The target was a response regulator receiver protein from Caballeronia, or possibly one domain of it: MGNEHRNARAAVWTSRRVTRGTSKIRVLVVDDNVSAAQALATYLSLEGMECEAAFGGHAAVSVATEFRPHVILMDISMPDCDGYQAALALRGDARTKEVAIVAFTAFDEAELRQHVVDHEFDAYCQKGQAPSRLATLVTLFAH

The starting binder was a nanobody (VHH): EVQLVESGGGLVQAGGSLRLSCVASGISIKDDVMAWYRQPPGNERDWVATISGGNPTYADSVKGRFTVSRDNAKNTLYLQMNSLEPEDTATYYCWDLDDDIWGQGTLVTVSS

This is the structural model for those sequences.
């Protein structure tokens, strides 16, 4: 309950790793908050990644098939198509089923775990942390 | 100063075992996502194992042979390496994801 430092961390759930060879890491940032998505994508681009933003779950699925990200940073609470639905859709499509998906959410980890069934997400990172934490997590999954 | 220091590397014959240690100072690794990487001579750094909240994950090439663990009282991450093969020859690095800090590495050489 009063564990603010511990609960604001990342957690790794799977052994998935996506090979990028010598190319830049491609990251898709998904958040219905346009300004937040664009700011994070800009930050990661300045860190040497190739980034696109999508502003909802349906858009995430569409953009992912063309952009071919190595890692998706997926907000959960989005209108019309939430992060759970988007992740399931991505896993059901042969073009995107192997992408690393990081849940990036205000929810705590225990709550998120209650809603996932079969490794739809590879990792968790709680919102409210320095964006550098996300950059290091992205680096773990795309080498 | 914040440091991760690996130790326990050395020369070992194929089939042998080694235990690597990664001692943290200046930070607590309790509850951090920690990982082991290795860099074979002349090659890129490869992921070996991760531990997150007591949940270990492993690269396919080491699964069943290597075990990652953590001793919070000693602020130390371990990698137990059994059934070593010449292909395991590399410099092994410890990484704290939460603080984005790498150790200096410890060399493991596995002779046939």
């Amino acid at each position: 309950m009063g564990n603010e430092h511990r609960n604001a961390r990342a957690a790794v759930w799977t052994s998935r790793r996506v090979t990028r060879g010598t190319s830049k890491i491609r990251v898709l940032v998904v958040d219905d908050n346009v300004s937040a998505a664009q700011a994070l994508a800009t930050y990661l681009s300045l860190e040497g990644m190739e980034c696109e933003a999508a502003f909802g779950g349906h858009a995430a699925v569409s953009v992912a098939t063309e952009f071919r990200p190595h890692v998706i940073l997926m907000d959960i609470s989005m209108p019309d198509c939430d992060g759970y639905q988007a992740a399931l859709a991505l896993r059901g499509d042969a073009r995107t089923k192997e992408v690393a998906i990081v849940a990036f959410t205000a929810f705590d980890e225990a709550e998120l775990r209650q809603h996932v069934v079969d490794h739809e997400f590879d990792a968790y990172c709680q919102k409210g942390q320095a964006p550098s934490r996300l950059a290091t997590l992205v680096t773990l999954f795309a080498h | 100063e914040v440091q991760l220091v690996e130790s326990g590397g050395g020369l070992v014959q194929a089939g042998g075992s080694l235990r690597l240690s990664c001692v943290a100072s200046g930070i607590s690794i309790k509850d951090d996502v920690m990982a082991w990487y290795r860099q074979p001579p002349g090659n890129e750094r490869d992921w070996v194992a991760t531990i997150s909240g007591g949940n270990p994950t492993y690269a396919d090439s080491v699964k069943g042979r290597f075990t990652v663990s953590r001793d919070n009282a000693k602020n130390t991450l371990y990698l137990q390496m059994n059934s070593l093969e010449p292909e395991d020859t590399a410099t092994y690095y410890c990484w704290d994801l939460d603080d984005d800090i790498w150790g200096q590495g410890t060399l493991v050489t596995v002779s046939s």

The site combined a strand and loop of the target, running from Ala10 to Arg17, with a helix carrying Arg133, Thr136, Leu137 and Leu140. The nanobody met the strand and loop with Val33 of CDR1, framework Trp47 and much of CDR2, while CDR3 lay against the helix. Residues are numbered sequentially along each chain, not by an antibody scheme. Every structure described here, and every gain, loss or lack of change in binding, was a computational estimate rather than a measurement.

## Design 1: Leu97His

When Leu97His was modeled in CDR3 of the starting nanobody, the complex was greatly destabilized. Leu97 had rested against Thr136, Leu137 and Leu140 of the target helix, with its backbone hydrogen-bonded to Thr136. The histidine variant could not be placed reliably, so its contacts were unknown. A polar, rigid ring was probably a poor substitute for an aliphatic side chain on this leucine-rich surface. The starting sequence remained the running best.

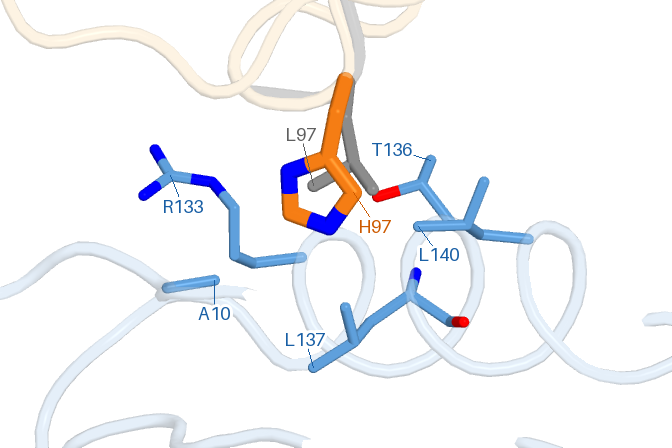
Leu97His overlaid on the earlier pose near target Thr136, Leu137 and Leu140, with the old side chain gray, the new one orange and target residues blue, as in all close-ups. Dashes in these pictures mark polar contacts in a single prediction; some don't hold up in repeat predictions, and the text doesn't count them.

## Design 2: Asp98Trp

Applied to the same binder, Asp98Trp was predicted to be detrimental to binding. Asp98, also in CDR3, had lain against the target's Arg133 and formed a salt bridge with it. No dependable pose emerged with tryptophan. An indole can stack on arginine but cannot balance its charge, so the missing carboxylate was a plausible cause, as was the added bulk. Asp98 was retained.

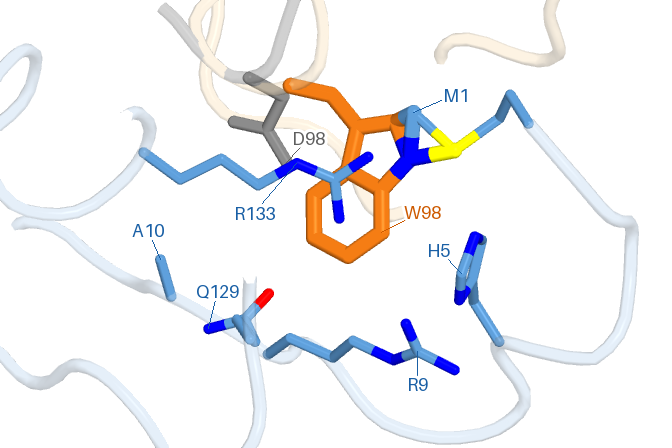
Asp98Trp, with target residues including Arg9, Gln129 and Arg133.

## Design 3: Thr57Leu

The computed outcome of Thr57Leu, in CDR2, was a gain in binding. Threonine had touched Thr14 and Ser15 of the target loop, whereas leucine lay along Val12, Trp13 and Thr14. The longer, nonpolar side chain thus reached a more hydrophobic stretch, which apparently outweighed the loss of a hydrogen bond from the binder's Asn55 to the Val12 backbone. This design became the running best.

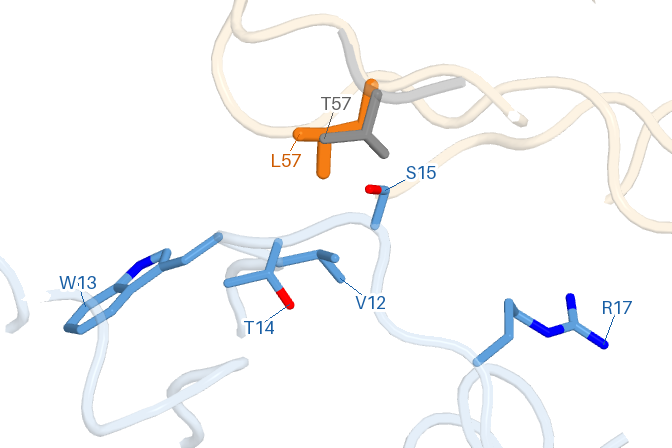
Thr57Leu beside target Val12, Trp13, Thr14 and Ser15.

## Design 4: Asp31Asn and Asp100His

The sequence containing Asp31Asn and Asp100His was predicted to bind much more tightly than the running best. Neither position explained this directly: residue 31, in CDR1, had no persistent target contact in either form, and residue 100, in CDR3, touched the target's Thr136 in both.

The differences lay elsewhere. The binder's Asp32 gained a salt bridge to Arg133, and framework Tyr37 met Leu140. Leu97 shifted toward Arg133, giving up Leu140 and its backbone hydrogen bond to Thr136. Removing two negative charges may have let the loops settle differently, but neither swap could be credited alone. Both were carried forward.

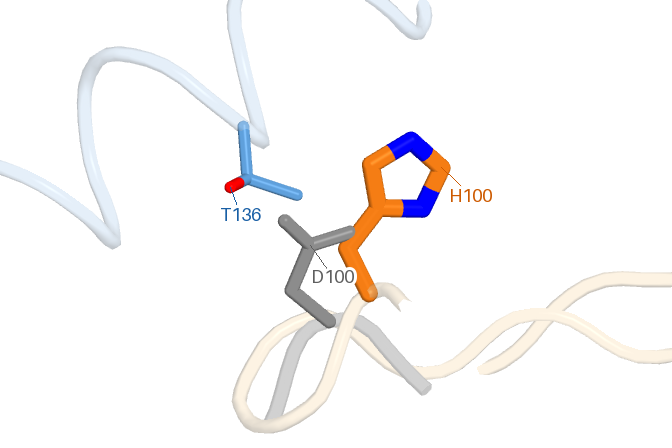
Asp100His next to target Thr136.

## Design 5: Thr50Leu and Tyr58Ser

The mutant with Thr50Leu and Tyr58Ser, both in CDR2, was expected to bind less avidly than the running best. Residue 50 stayed against the target's Val12, and residue 58 only grazed Ser15 before and after. The binder's framework made new interactions, Asp46 with Arg17 and His143 and Trp47 with the Leu140 backbone. However, Val33 lost Val12, and Asp32 lost its salt bridge to Arg133. The binder appeared to have shifted toward its framework at the expense of CDR1, though which swap was responsible was unresolved. Neither was kept.

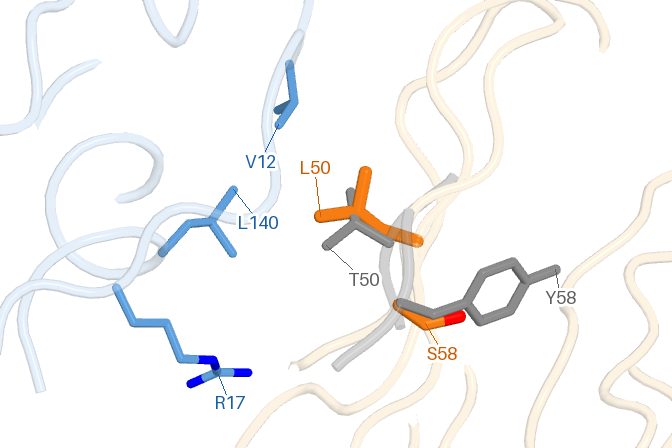
Thr50Leu and Tyr58Ser, with target Val12, Arg17 and Leu140.

## Design 6: Ser52Phe

Modeling Ser52Phe destabilized the complex severely. Ser52, in CDR2, had sat against the target's Val12 and hydrogen-bonded to its backbone, and the phenylalanine variant found no convincing binding arrangement. A small polar residue can approach an exposed strand closely enough to bond with the main chain. A phenyl ring offers no such bond and probably needed more room than was available. Serine stayed.

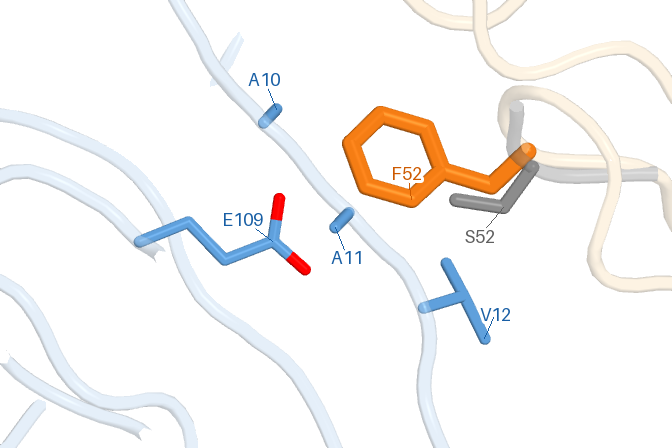
Ser52Phe superimposed on the earlier pose, near target Ala10, Ala11, Val12 and Glu109.

## Design 7: Leu57Thr

Leu57Thr, which restored the original residue, was predicted to be strongly detrimental. In the running best, leucine touched the target's Val12 and Thr14, while threonine fell back to Thr14 and Ser15. This mirrored design 3 and supported the inference that reaching nonpolar Val12 was useful in this setting. Leu57 was retained.

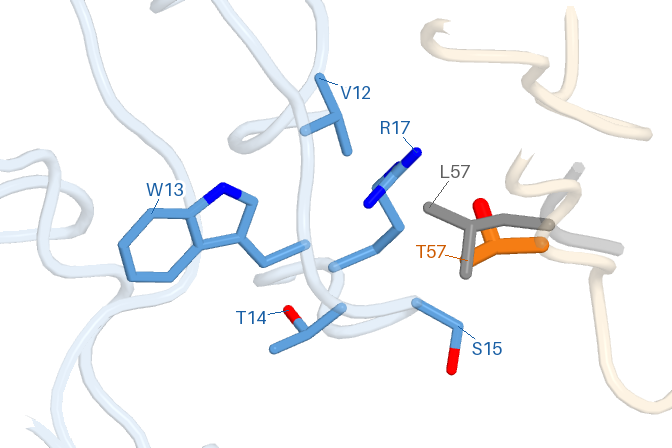
Leu57Thr beside the target segment from Val12 to Ser15, and Arg17.

## Design 8: Asp32Leu

The predicted result of Asp32Leu, in CDR1, was improved binding. The swap removed the salt bridge to the target's Arg133, and leucine instead settled against Asn7 in the N-terminal helix. The backbone of the binder's Ser28 also gained hydrogen bonds to Asn3 and Asn7. An exposed salt bridge can be worth little once the cost of shedding water is paid, and closer engagement of CDR1 with this helix seemed to be worth more. This design became the running best.

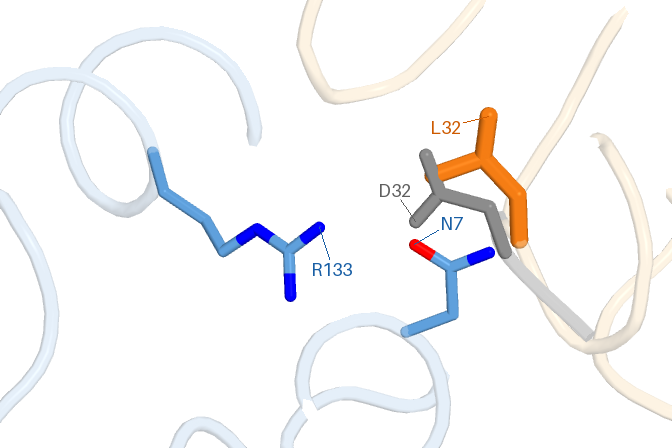
Asp32Leu with target Asn7 and Arg133.

## Design 9: Ala35Tyr

The sequence containing Ala35Tyr bound far more loosely in the prediction. Ala35, at the end of CDR1, had made only marginal contact with the target's Leu140, and the tyrosine variant had no trustworthy pose. Such light contact evidently did not imply room for a ring, which may have crowded the target or the neighboring binder residues. Alanine was kept.

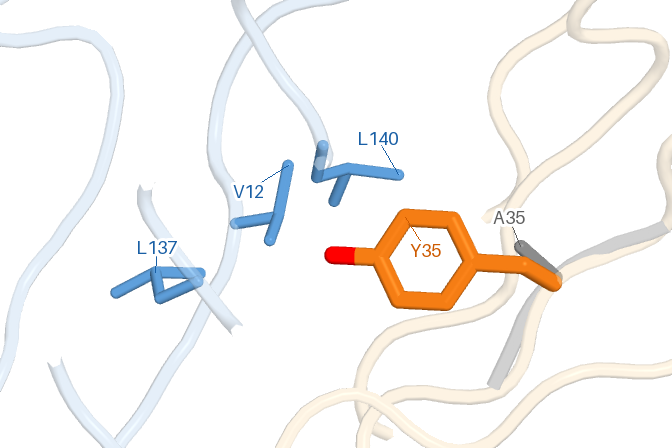
Ala35Tyr laid onto the earlier pose, with target Val12, Leu137 and Leu140.

## Design 10: Ser52Thr

The Ser52Thr mutant was expected to bind much less avidly than the running best. Although threonine kept a hydroxyl, it lost both the hydrogen bond to the target's Val12 backbone and the contact with that residue, touching Ala11 instead. Together with design 6, this suggested that a hydroxyl was not sufficient and that even an extra methyl group disturbed the close approach to the strand. Ser52 again stayed.

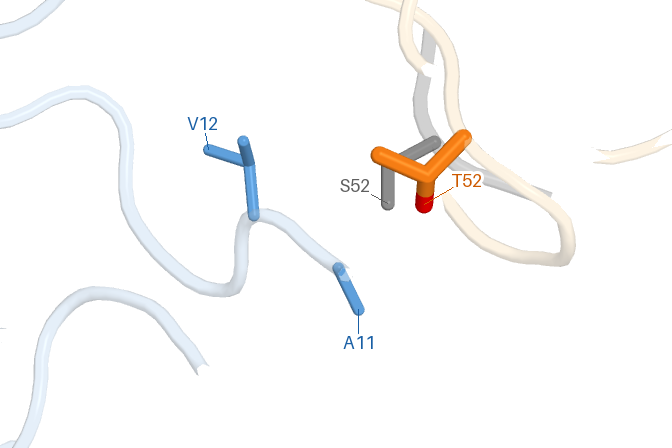
Ser52Thr beside target Ala11 and Val12.

## Design 11: Val33Trp

When Val33Trp was modeled, the complex became far less stable. Val33, in CDR1, had fitted against Ala11 and Val12 of the target strand, and with tryptophan the binder's position became uncertain. Both side chains are hydrophobic, so size and shape were the likelier problem: a compact valine could nestle where an indole might hold the surfaces apart. The swap was discarded.

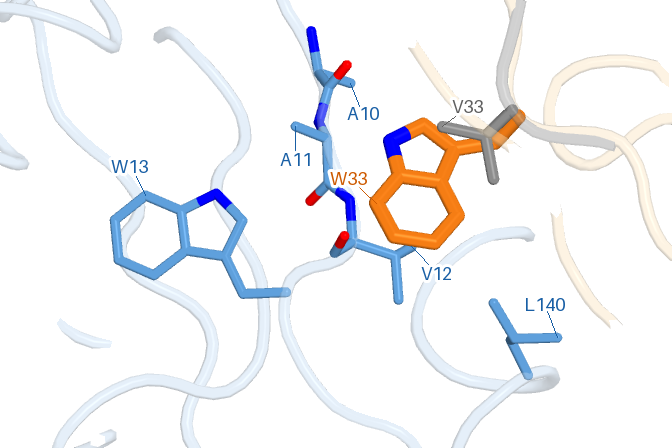
Val33Trp overlaid on the earlier pose, with target Ala10 to Trp13 and Leu140.

## Design 12: Ser28Thr and Leu57Thr

Applied together, Ser28Thr and Leu57Thr were predicted to be roughly neutral for binding. Residue 28, in CDR1, kept its backbone hydrogen bond to the target's Asn7 but lost that to Asn3. Residue 57 again withdrew from Val12, and also Trp13, to lie against Thr14 and Ser15. Elsewhere, the binder's Asn31 met Ala8 and Thr50 hydrogen-bonded to Arg17.

These gains may have offset a swap that had been costly in design 7. Because the binder now also carried Leu32, the difference could not be assigned to Ser28Thr. The running best was unchanged.

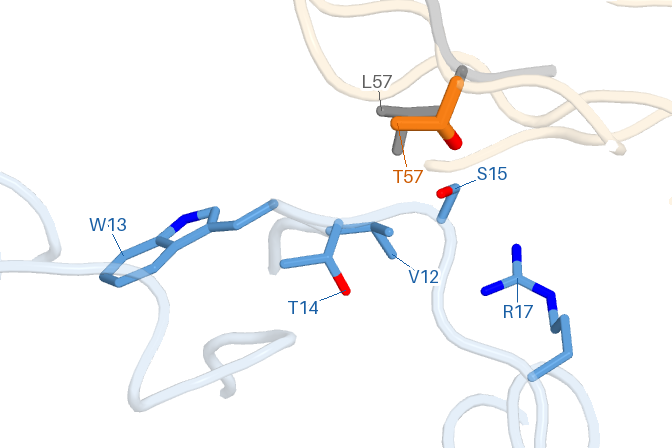
Leu57Thr with target Val12, Trp13, Thr14, Ser15 and Arg17.

## Design 13: Ser28Asn and Asn31Leu

The computed outcome of Ser28Asn with Asn31Leu was no real change in binding. Asn28 preserved the backbone hydrogen bond to the target's Asn7, lost that to Asn3 and touched Gly2. Asn31 had rested on Asn7, whereas leucine only brushed Glu4, Asn7 and Ala8. The binder's Lys30 gained a salt bridge to Glu4. This edge of the interface seemed tolerant, perhaps because residue 28 bonded through its main chain. Neither swap was adopted.

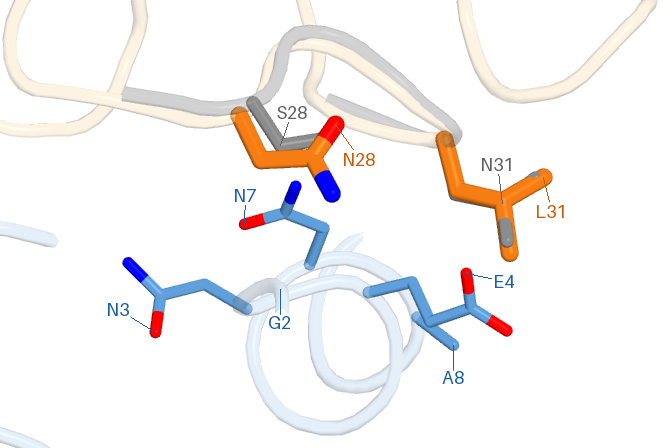
Ser28Asn and Asn31Leu near target Gly2, Asn3, Glu4, Asn7 and Ala8.

## Design 14: Trp95Phe

The sequence containing Trp95Phe was predicted to bind much more loosely. Trp95, in CDR3, had covered Thr136 and Leu140 of the target helix, and the phenylalanine variant could not be positioned with confidence. Aromatic character alone was therefore not enough. The broader indole probably filled space against the helix or supported CDR3 in a way the smaller ring could not. Tryptophan was retained.

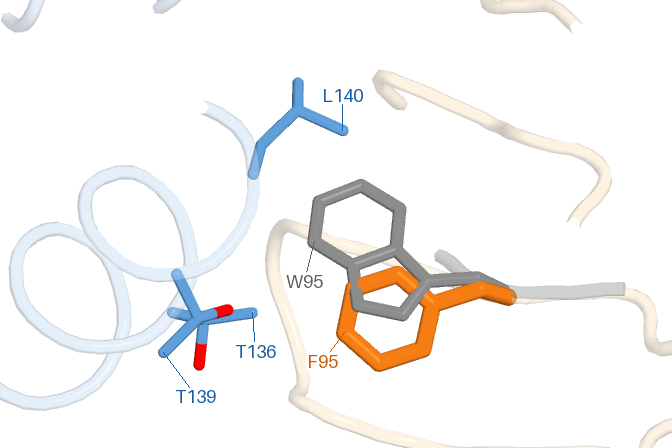
Trp95Phe superimposed on the earlier pose, with target Thr136, Thr139 and Leu140.

## Design 15: Lys30Tyr and Ser52Tyr

The mutant carrying Lys30Tyr and Ser52Tyr was expected to bind far less avidly than the running best. Lys30, in CDR1, had lain against the target's Glu4 with its backbone hydrogen-bonded to Asn7, while Ser52 had held the Val12 backbone. No reliable complex was obtained. The earlier swaps at position 52 made Ser52Tyr the natural suspect, but the contribution of Lys30Tyr was not isolated. Both were dropped.

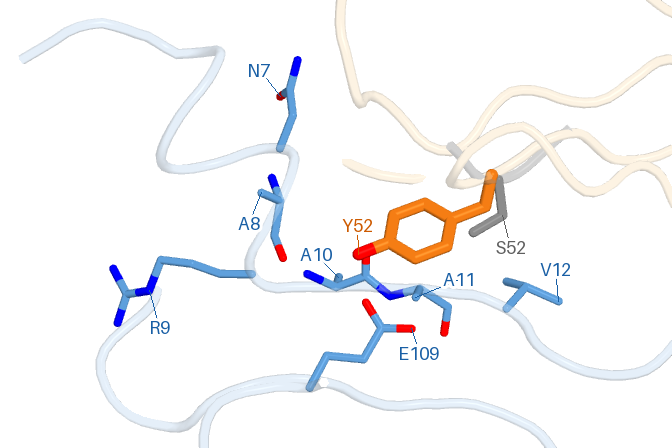
Ser52Tyr laid onto the earlier pose, with target Asn7 to Val12 and Glu109.

## What the predictions favored

The best sequence overall was design 8, which carried Asp31Asn, Asp32Leu, Thr57Leu and Asp100His. It had a confidently modeled interface and was predicted to bind far better than the starting nanobody.

Its sequence was: EVQLVESGGGLVQAGGSLRLSCVASGISIKNLVMAWYRQPPGNERDWVATISGGNPLYADSVKGRFTVSRDNAKNTLYLQMNSLEPEDTATYYCWDLDDHIWGQGTLVTVSS

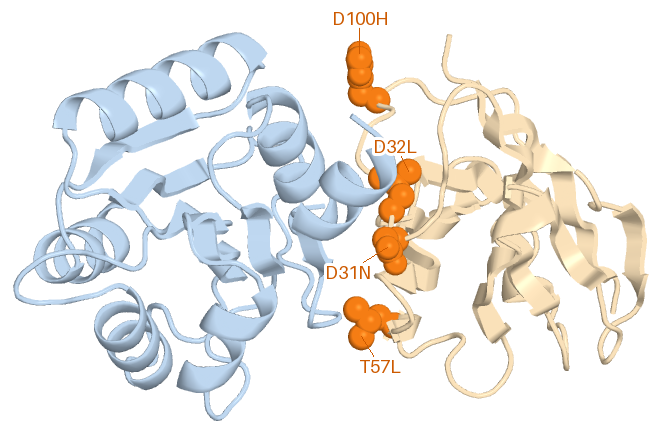
The whole final complex, with the target pale blue, the binder pale orange and the side chains that differ from the start as orange spheres.

Along the target strand, the predictions favored a close fit around Val12: a compact hydrophobic residue at binder position 33, serine at 52 to bond with the backbone, and leucine at 57, although threonine there was tolerated in one combination. Against the helix bearing Arg133 to Leu140, they favored a broad tryptophan at 95, an aliphatic leucine at 97 and an acidic residue at 98, which in the final model paired with both Arg6 and Arg133. Framework Tyr37 and Trp47 added contacts but were never varied.

At the N-terminal helix, the models favored leucine over aspartate at binder position 32, with the CDR1 backbone bonded to Asn7, and they allowed some variation at 28 and 31. Removing the acids at 31 and 100 was favored as a pair. The changes to avoid, according to these predictions, were bulky rings at 33, 35 and 98, any enlargement of Ser52, a smaller ring at 95 and a polar ring at 97.